A binder for this site on a Pseudomonadota cytochrome c must contend with a chemically mixed surface. Histidines and aromatic rings lie among methionines, prolines and charged side chains, partly on helices and partly on loops, so nonpolar surface has to be covered without leaving polar groups stranded. All structures and outcomes described here were computed, and none was measured in an experiment.

The target sequence was: MDIAEGKALYAENCASCHGAELEGQPDWRSPGPDGRLPAPPHDETGHTWHHPDSVLFDYTKLGGEALMAQRGMEFGSGMPGFGDSLTDQQIRNILGYIRSTWPEDVKQAQAERTKADNGAN

The starting minibinder, which served as the first baseline, was: QPKYKYLEIEVSKDLTTFEVINVIGFSEDEIKEIKEKVKEAFKDADPNKPAIVVLELSKGGKVTATQGSKPKPDGKRLIDSYNENFVRI

In silico complex, binder last:
Amino acid sequence: MDIAEGKALYAENCASCHGAELEGQPDWRSPGPDGRLPAPPHDETGHTWHHPDSVLFDYTKLGGEALMAQRGMEFGSGMPGFGDSLTDQQIRNILGYIRSTWPEDVKQAQAERTKADNGAN
Amino acid sequence: QPKYKYLEIEVSKDLTTFEVINVIGFSEDEIKEIKEKVKEAFKDADPNKPAIVVLELSKGGKVTATQGSKPKPDGKRLIDSYNENFVRI
């Protein structure tokens, strides 16, 4: 895990939508004019920490709409897939950076989701 | 394919009010049931700790309900609920 590289890649690839301070877009909890949900925060106020590592990785690699379709759900996500421009390790480094910014209790809650996901599969 | 469903409940500082402030996709009956189950699940929750709870609806389906790591500055807190398979990042 290379957190410094993850931070640089976040700034280059993610910050324009998710915010340089991981704060997300204004009014992110409601659909915008195009009917799509804006980019949520990646900090503890958003939904990122609700999900296991595998889901975060797949969502980032495939994009939101494609991942949701694989999970049997219709969702017109505005988040593109990064698998064609970033390597798997680069995606893991970005997610490592994001997790590194979270309070310890939030990291622990997310780690429990990852553990439960591994045990359920 | 089913569509995502989302429900945001704002909880007063004194824990006496559970107000729906945003809803997408849930029916009125589902909203009522989720409010009742959220109230029961979070009535004794520490507002300074994150929590994730899975609620089973009486007519089937599961809802993930979550609380963040701290309340808002005014002492209120948000319970974000969504159908279990929905992912938004």

The first design carried Y4V in the binder's N-terminal loop, where Tyr4 rested against the target's Leu37 and Phe75. It was far inferior by the score. Valine kept Phe75 and touched Met73 but lost Leu37, and neighbouring binder residues also lost contacts. A short side chain probably could not span this nonpolar patch.

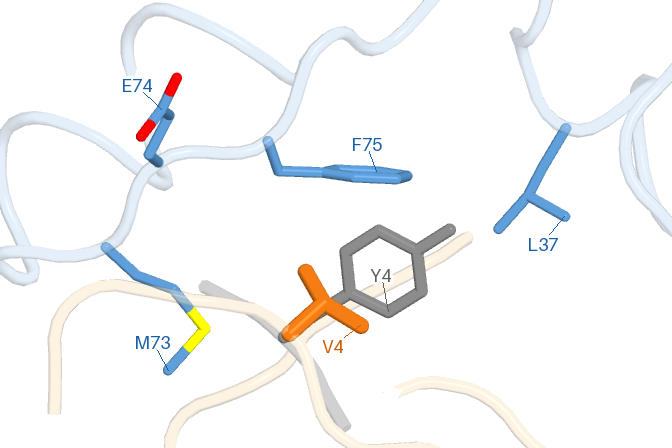
The Y4V site with target Leu37, Met73 and Phe75, showing the old side chain in gray, the new one in orange and target residues in blue. The close-ups each come from a single predicted structure, whose polar contacts are dashed; the discussion ignores those that don't recur across predictions.

R88I altered the C-terminal loop, where Arg88 hydrogen-bonded to the backbone of target Trp28 and Pro38 and lay against Trp28, Leu37 and Pro40. The result was a predicted loss. Isoleucine touched Leu37, Pro40, His47 and Phe75, but this nonpolar contact apparently did not replace the arginine's polar interactions.

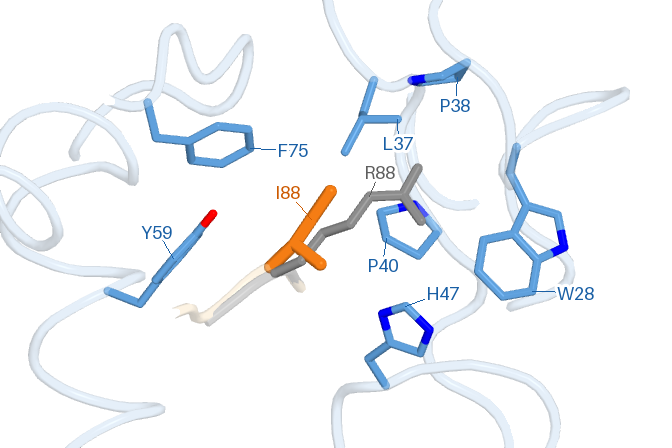
R88I beside target Trp28, Leu37, Pro38 and Pro40.

R88Y placed an aromatic ring in the same position, between the target's Trp28 and Pro40. This design came out far behind in the prediction. Tyrosine preserved both backbone hydrogen bonds and added contact with Pro38 and His47, so those bonds alone were insufficient. Arginine's charge or flexibility may also have mattered.

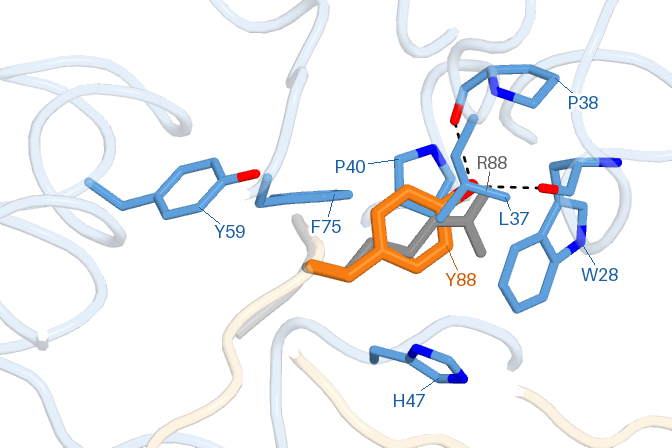
R88Y beside target Trp28, Pro38, Pro40 and His47.

Q1Y changed the binder's first residue, which lay against target Gly72 and Met73. It was predicted to destabilize the complex. The ring additionally reached Ala69 and Glu74, while elsewhere binder Lys70 gained a salt bridge to Glu44 and binder Thr66 lost its hydrogen bond to His50. These mixed changes offered no clear explanation.

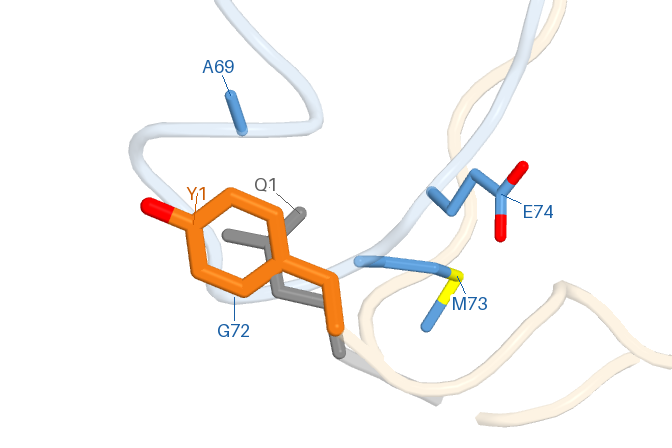
Q1Y with target Ala69, Gly72, Met73 and Glu74.

F86W enlarged a C-terminal loop residue that sat on target Met73 and Phe75. The score was essentially unchanged, and the mutation was not retained. Tryptophan kept both partners and added Leu37, although binder Tyr82 and Val87 lost some contacts. The patch seemed to accommodate either ring.

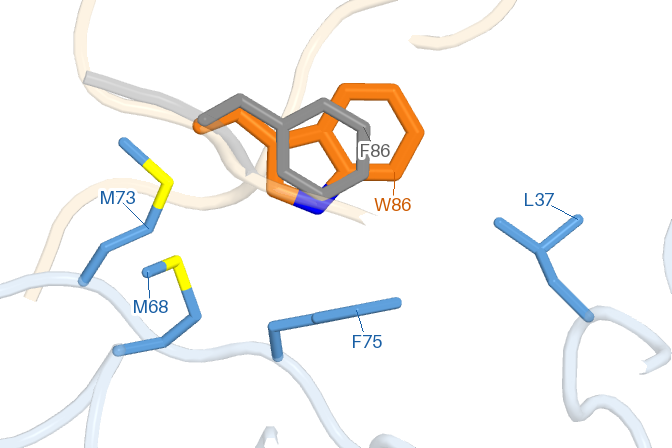
F86W with target Leu37, Met73 and Phe75.

In the first strand, E8M replaced a glutamate that formed a salt bridge with target Arg29. A large predicted loss followed. Methionine still lay against the arginine but could not pair with its charge, the likeliest cause of the decline.

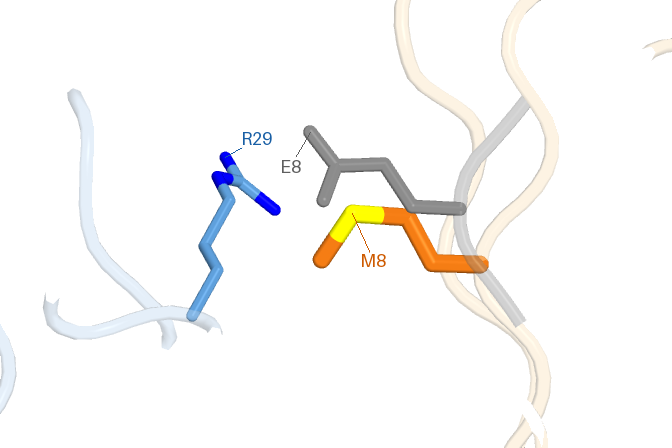
E8M next to target Arg29.

P2E substituted an N-terminal loop proline whose backbone hydrogen-bonded to that of target Glu74. The design came out ahead in the prediction and became the baseline. Glu2 kept that bond, added a backbone bond to Gly72 and touched Met73. Proline lacks an amide hydrogen and restricts the chain, so its removal plausibly let the two backbones pair more fully.

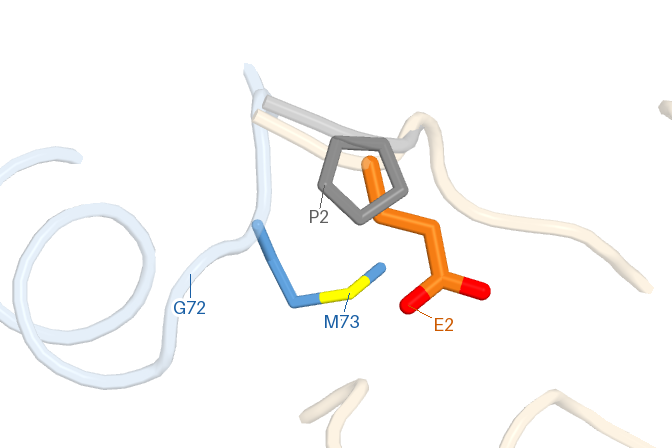
P2E alongside target Gly72 and Met73.

I52F, made on this new baseline, changed a third-strand residue nestled against target Trp49, His50 and Arg113. It proved inferior by the score. Phenylalanine retained only Arg113, suggesting that the ring fitted this helical surface less well than the compact isoleucine.

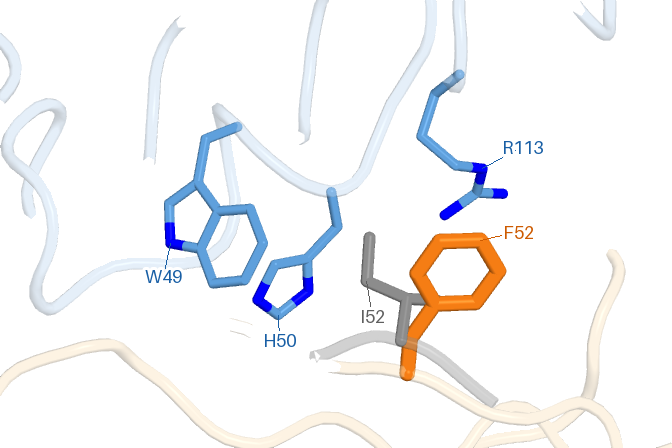
I52F with target Trp49, His50 and Arg113.

G68I added a side chain to a binder loop glycine that only grazed target Trp49. The mutation was predicted to destabilize the complex severely. Isoleucine found no lasting partner, and binder Asn22 lost its hydrogen bond to the Arg29 backbone. The loop may have needed a conformation that suits glycine.

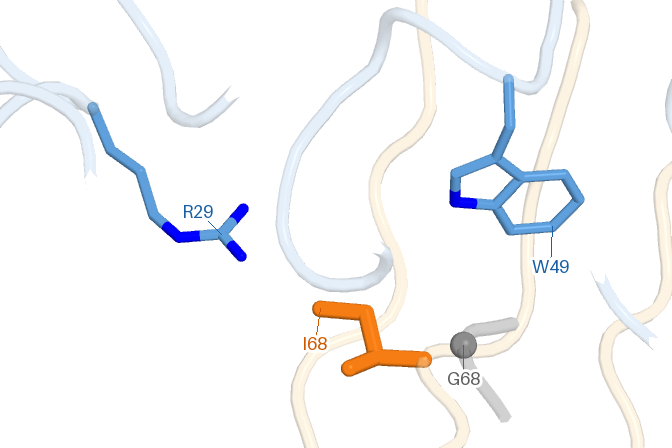
G68I near target Arg29 and Trp49.

R88E reversed the charge of the arginine that bonded to the target's Trp28 and Pro38 backbone and now also touched Phe75. It was far inferior by the score, and no reliable binding pose emerged. A carboxylate cannot donate hydrogen bonds to backbone carbonyls, which may explain why it served so poorly in place of arginine.

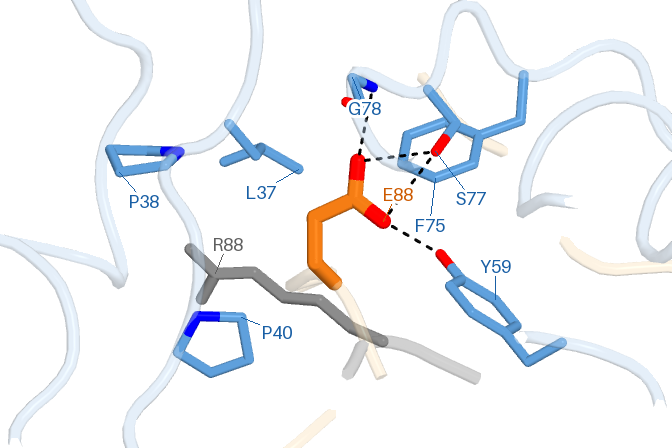
R88E among target Leu37, Pro38, Pro40 and Phe75.

G68L returned to the glycine at the edge of target Trp49. This design fell behind in the prediction, though less than G68I. Leucine merely brushed Arg29 and so offered little in exchange for glycine's freedom. Its lack of a β-branch may have made it less disruptive than isoleucine.

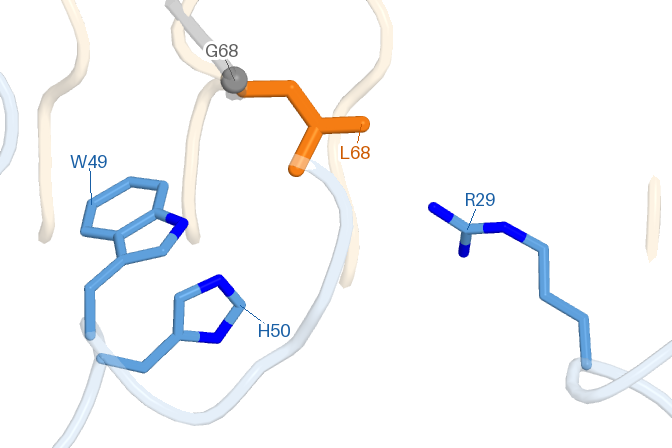
G68L near target Arg29, Trp49 and His50.

Y6L replaced a first-strand tyrosine that hydrogen-bonded to target Arg29 and lay against His47. It gave a predicted gain and joined P2E in the baseline. Leucine itself made only glancing contact with Leu37, but binder Arg88 now reached His47 and binder Lys3 formed a salt bridge with Glu74. The benefit was probably indirect, with the smaller residue letting other side chains settle.

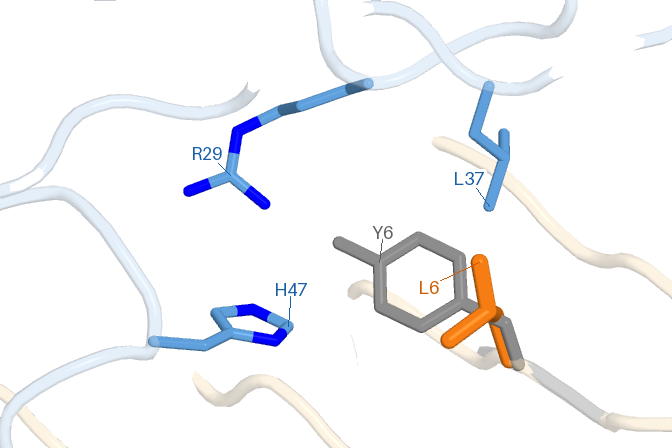
Y6L with target Arg29, Leu37 and His47.

Q67M altered a fourth-strand glutamine that scarcely met target Trp49. The predicted loss was large, and the binder could not be placed with confidence. So marginal a contact did not account for this result.

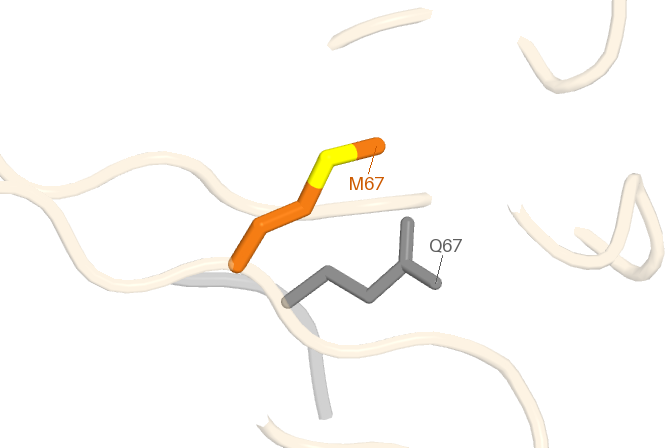
Q67M overlaid on the baseline pose, with no target residue near enough to be drawn.

F86I exchanged the ring lying on target Met73 and Phe75 for a branched aliphatic group. The design came out far behind in the prediction, without a dependable pose. Since tryptophan had been tolerated, the position appeared to need a broad aromatic face rather than hydrophobicity alone.

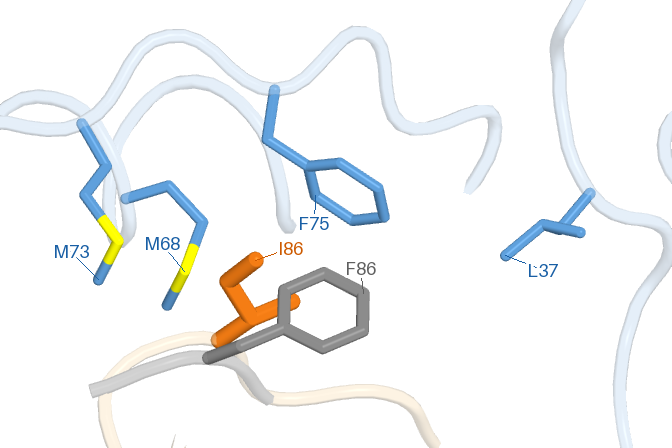
F86I with target Leu37, Met68, Met73 and Phe75.

F86G removed the side chain from the same Met73 and Phe75 patch altogether. It was predicted to destabilize the complex greatly. Glycine only skimmed His51, Met68 and Met73, while binder Val87 lost its backbone hydrogen bond to Tyr59 and Lys3 its salt bridge. The ring probably helped to position both ends of the binder.

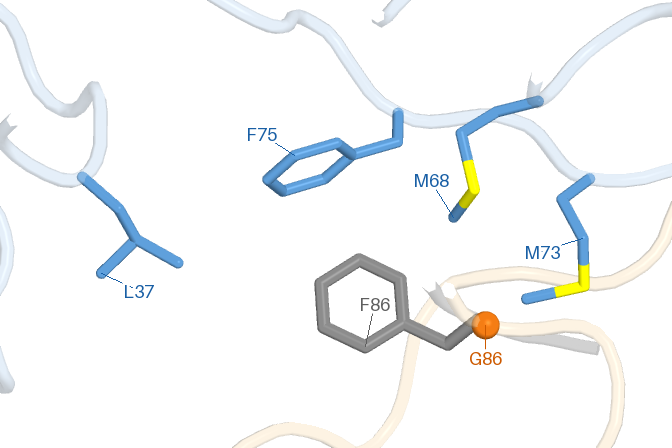
F86G with target Met68, Met73 and Phe75.

V87W enlarged a C-terminal loop valine that fitted among target His51, Val55, Tyr59 and Met68 and bonded through its backbone to Tyr59. By the score it was much inferior. Tryptophan kept the hydrogen bond and reached Arg71 but no longer packed against Tyr59, and binder Arg88 lost His47 and Phe75. The bulk likely displaced the tail.

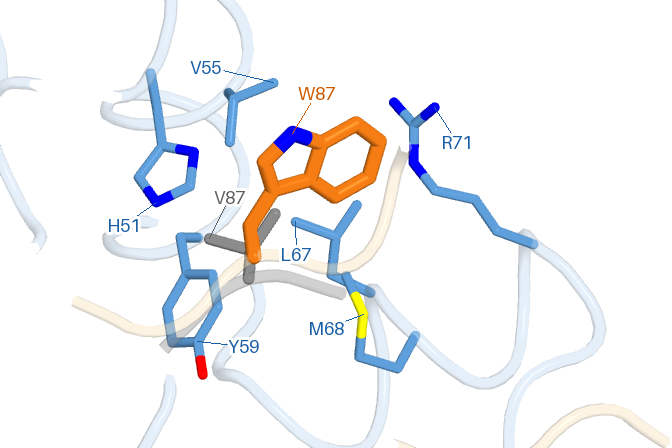
V87W among target His51, Val55, Tyr59, Met68 and Arg71.

K3Y replaced the N-terminal loop lysine that paired with target Glu74. The outcome was a large predicted loss, with no trustworthy pose. Removal of the salt bridge may have contributed, although earlier baselines had adopted a pose without it.

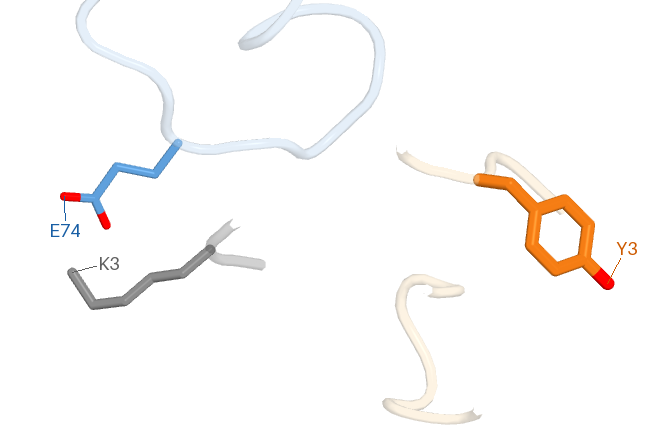
K3Y overlaid on the baseline pose, beside target Glu74.

The best design overall therefore carried P2E and Y6L. It was far superior to the start by the score, and its interface was modelled with confidence.

Its sequence was: QEKYKLLEIEVSKDLTTFEVINVIGFSEDEIKEIKEKVKEAFKDADPNKPAIVVLELSKGGKVTATQGSKPKPDGKRLIDSYNENFVRI

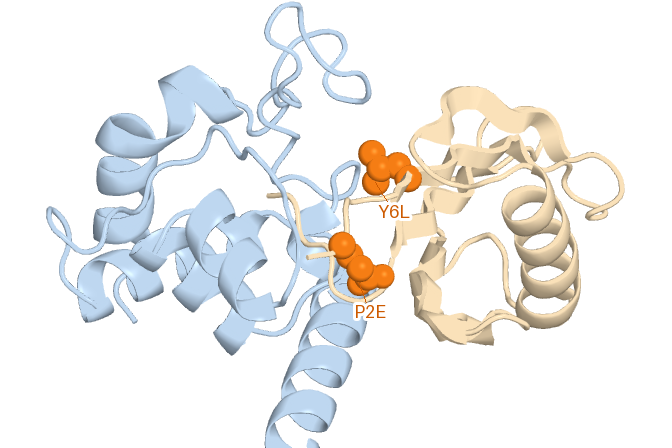
The whole final complex, with the target in pale blue, the binder in pale orange and the side chains differing from the start as orange spheres.

Taken together, the predictions favored a binder anchored by its C-terminal tail: an aromatic ring at position 86 on target Met73 and Phe75, a compact valine at 87 beside Val55 and Tyr59, and arginine at 88 bonding to the Trp28 and Pro38 backbone. At the N-terminus they favored a backbone free to pair with Gly72 and Glu74, lysine at 3 facing Glu74 and tyrosine at 4 spanning Leu37 and Phe75. The sheet fared best with leucine at 6, an acid at 8 opposite Arg29 and isoleucine at 52 against Trp49 and His50. Binder Pro50, Asp80, Tyr82 and Ile89 also made extensive contacts but were never varied. The predictions disfavored added bulk at positions 1, 52, 68 and 87, smaller side chains at 4 and 86, methionine at 67, and loss of the native charge at 3, 8 or 88.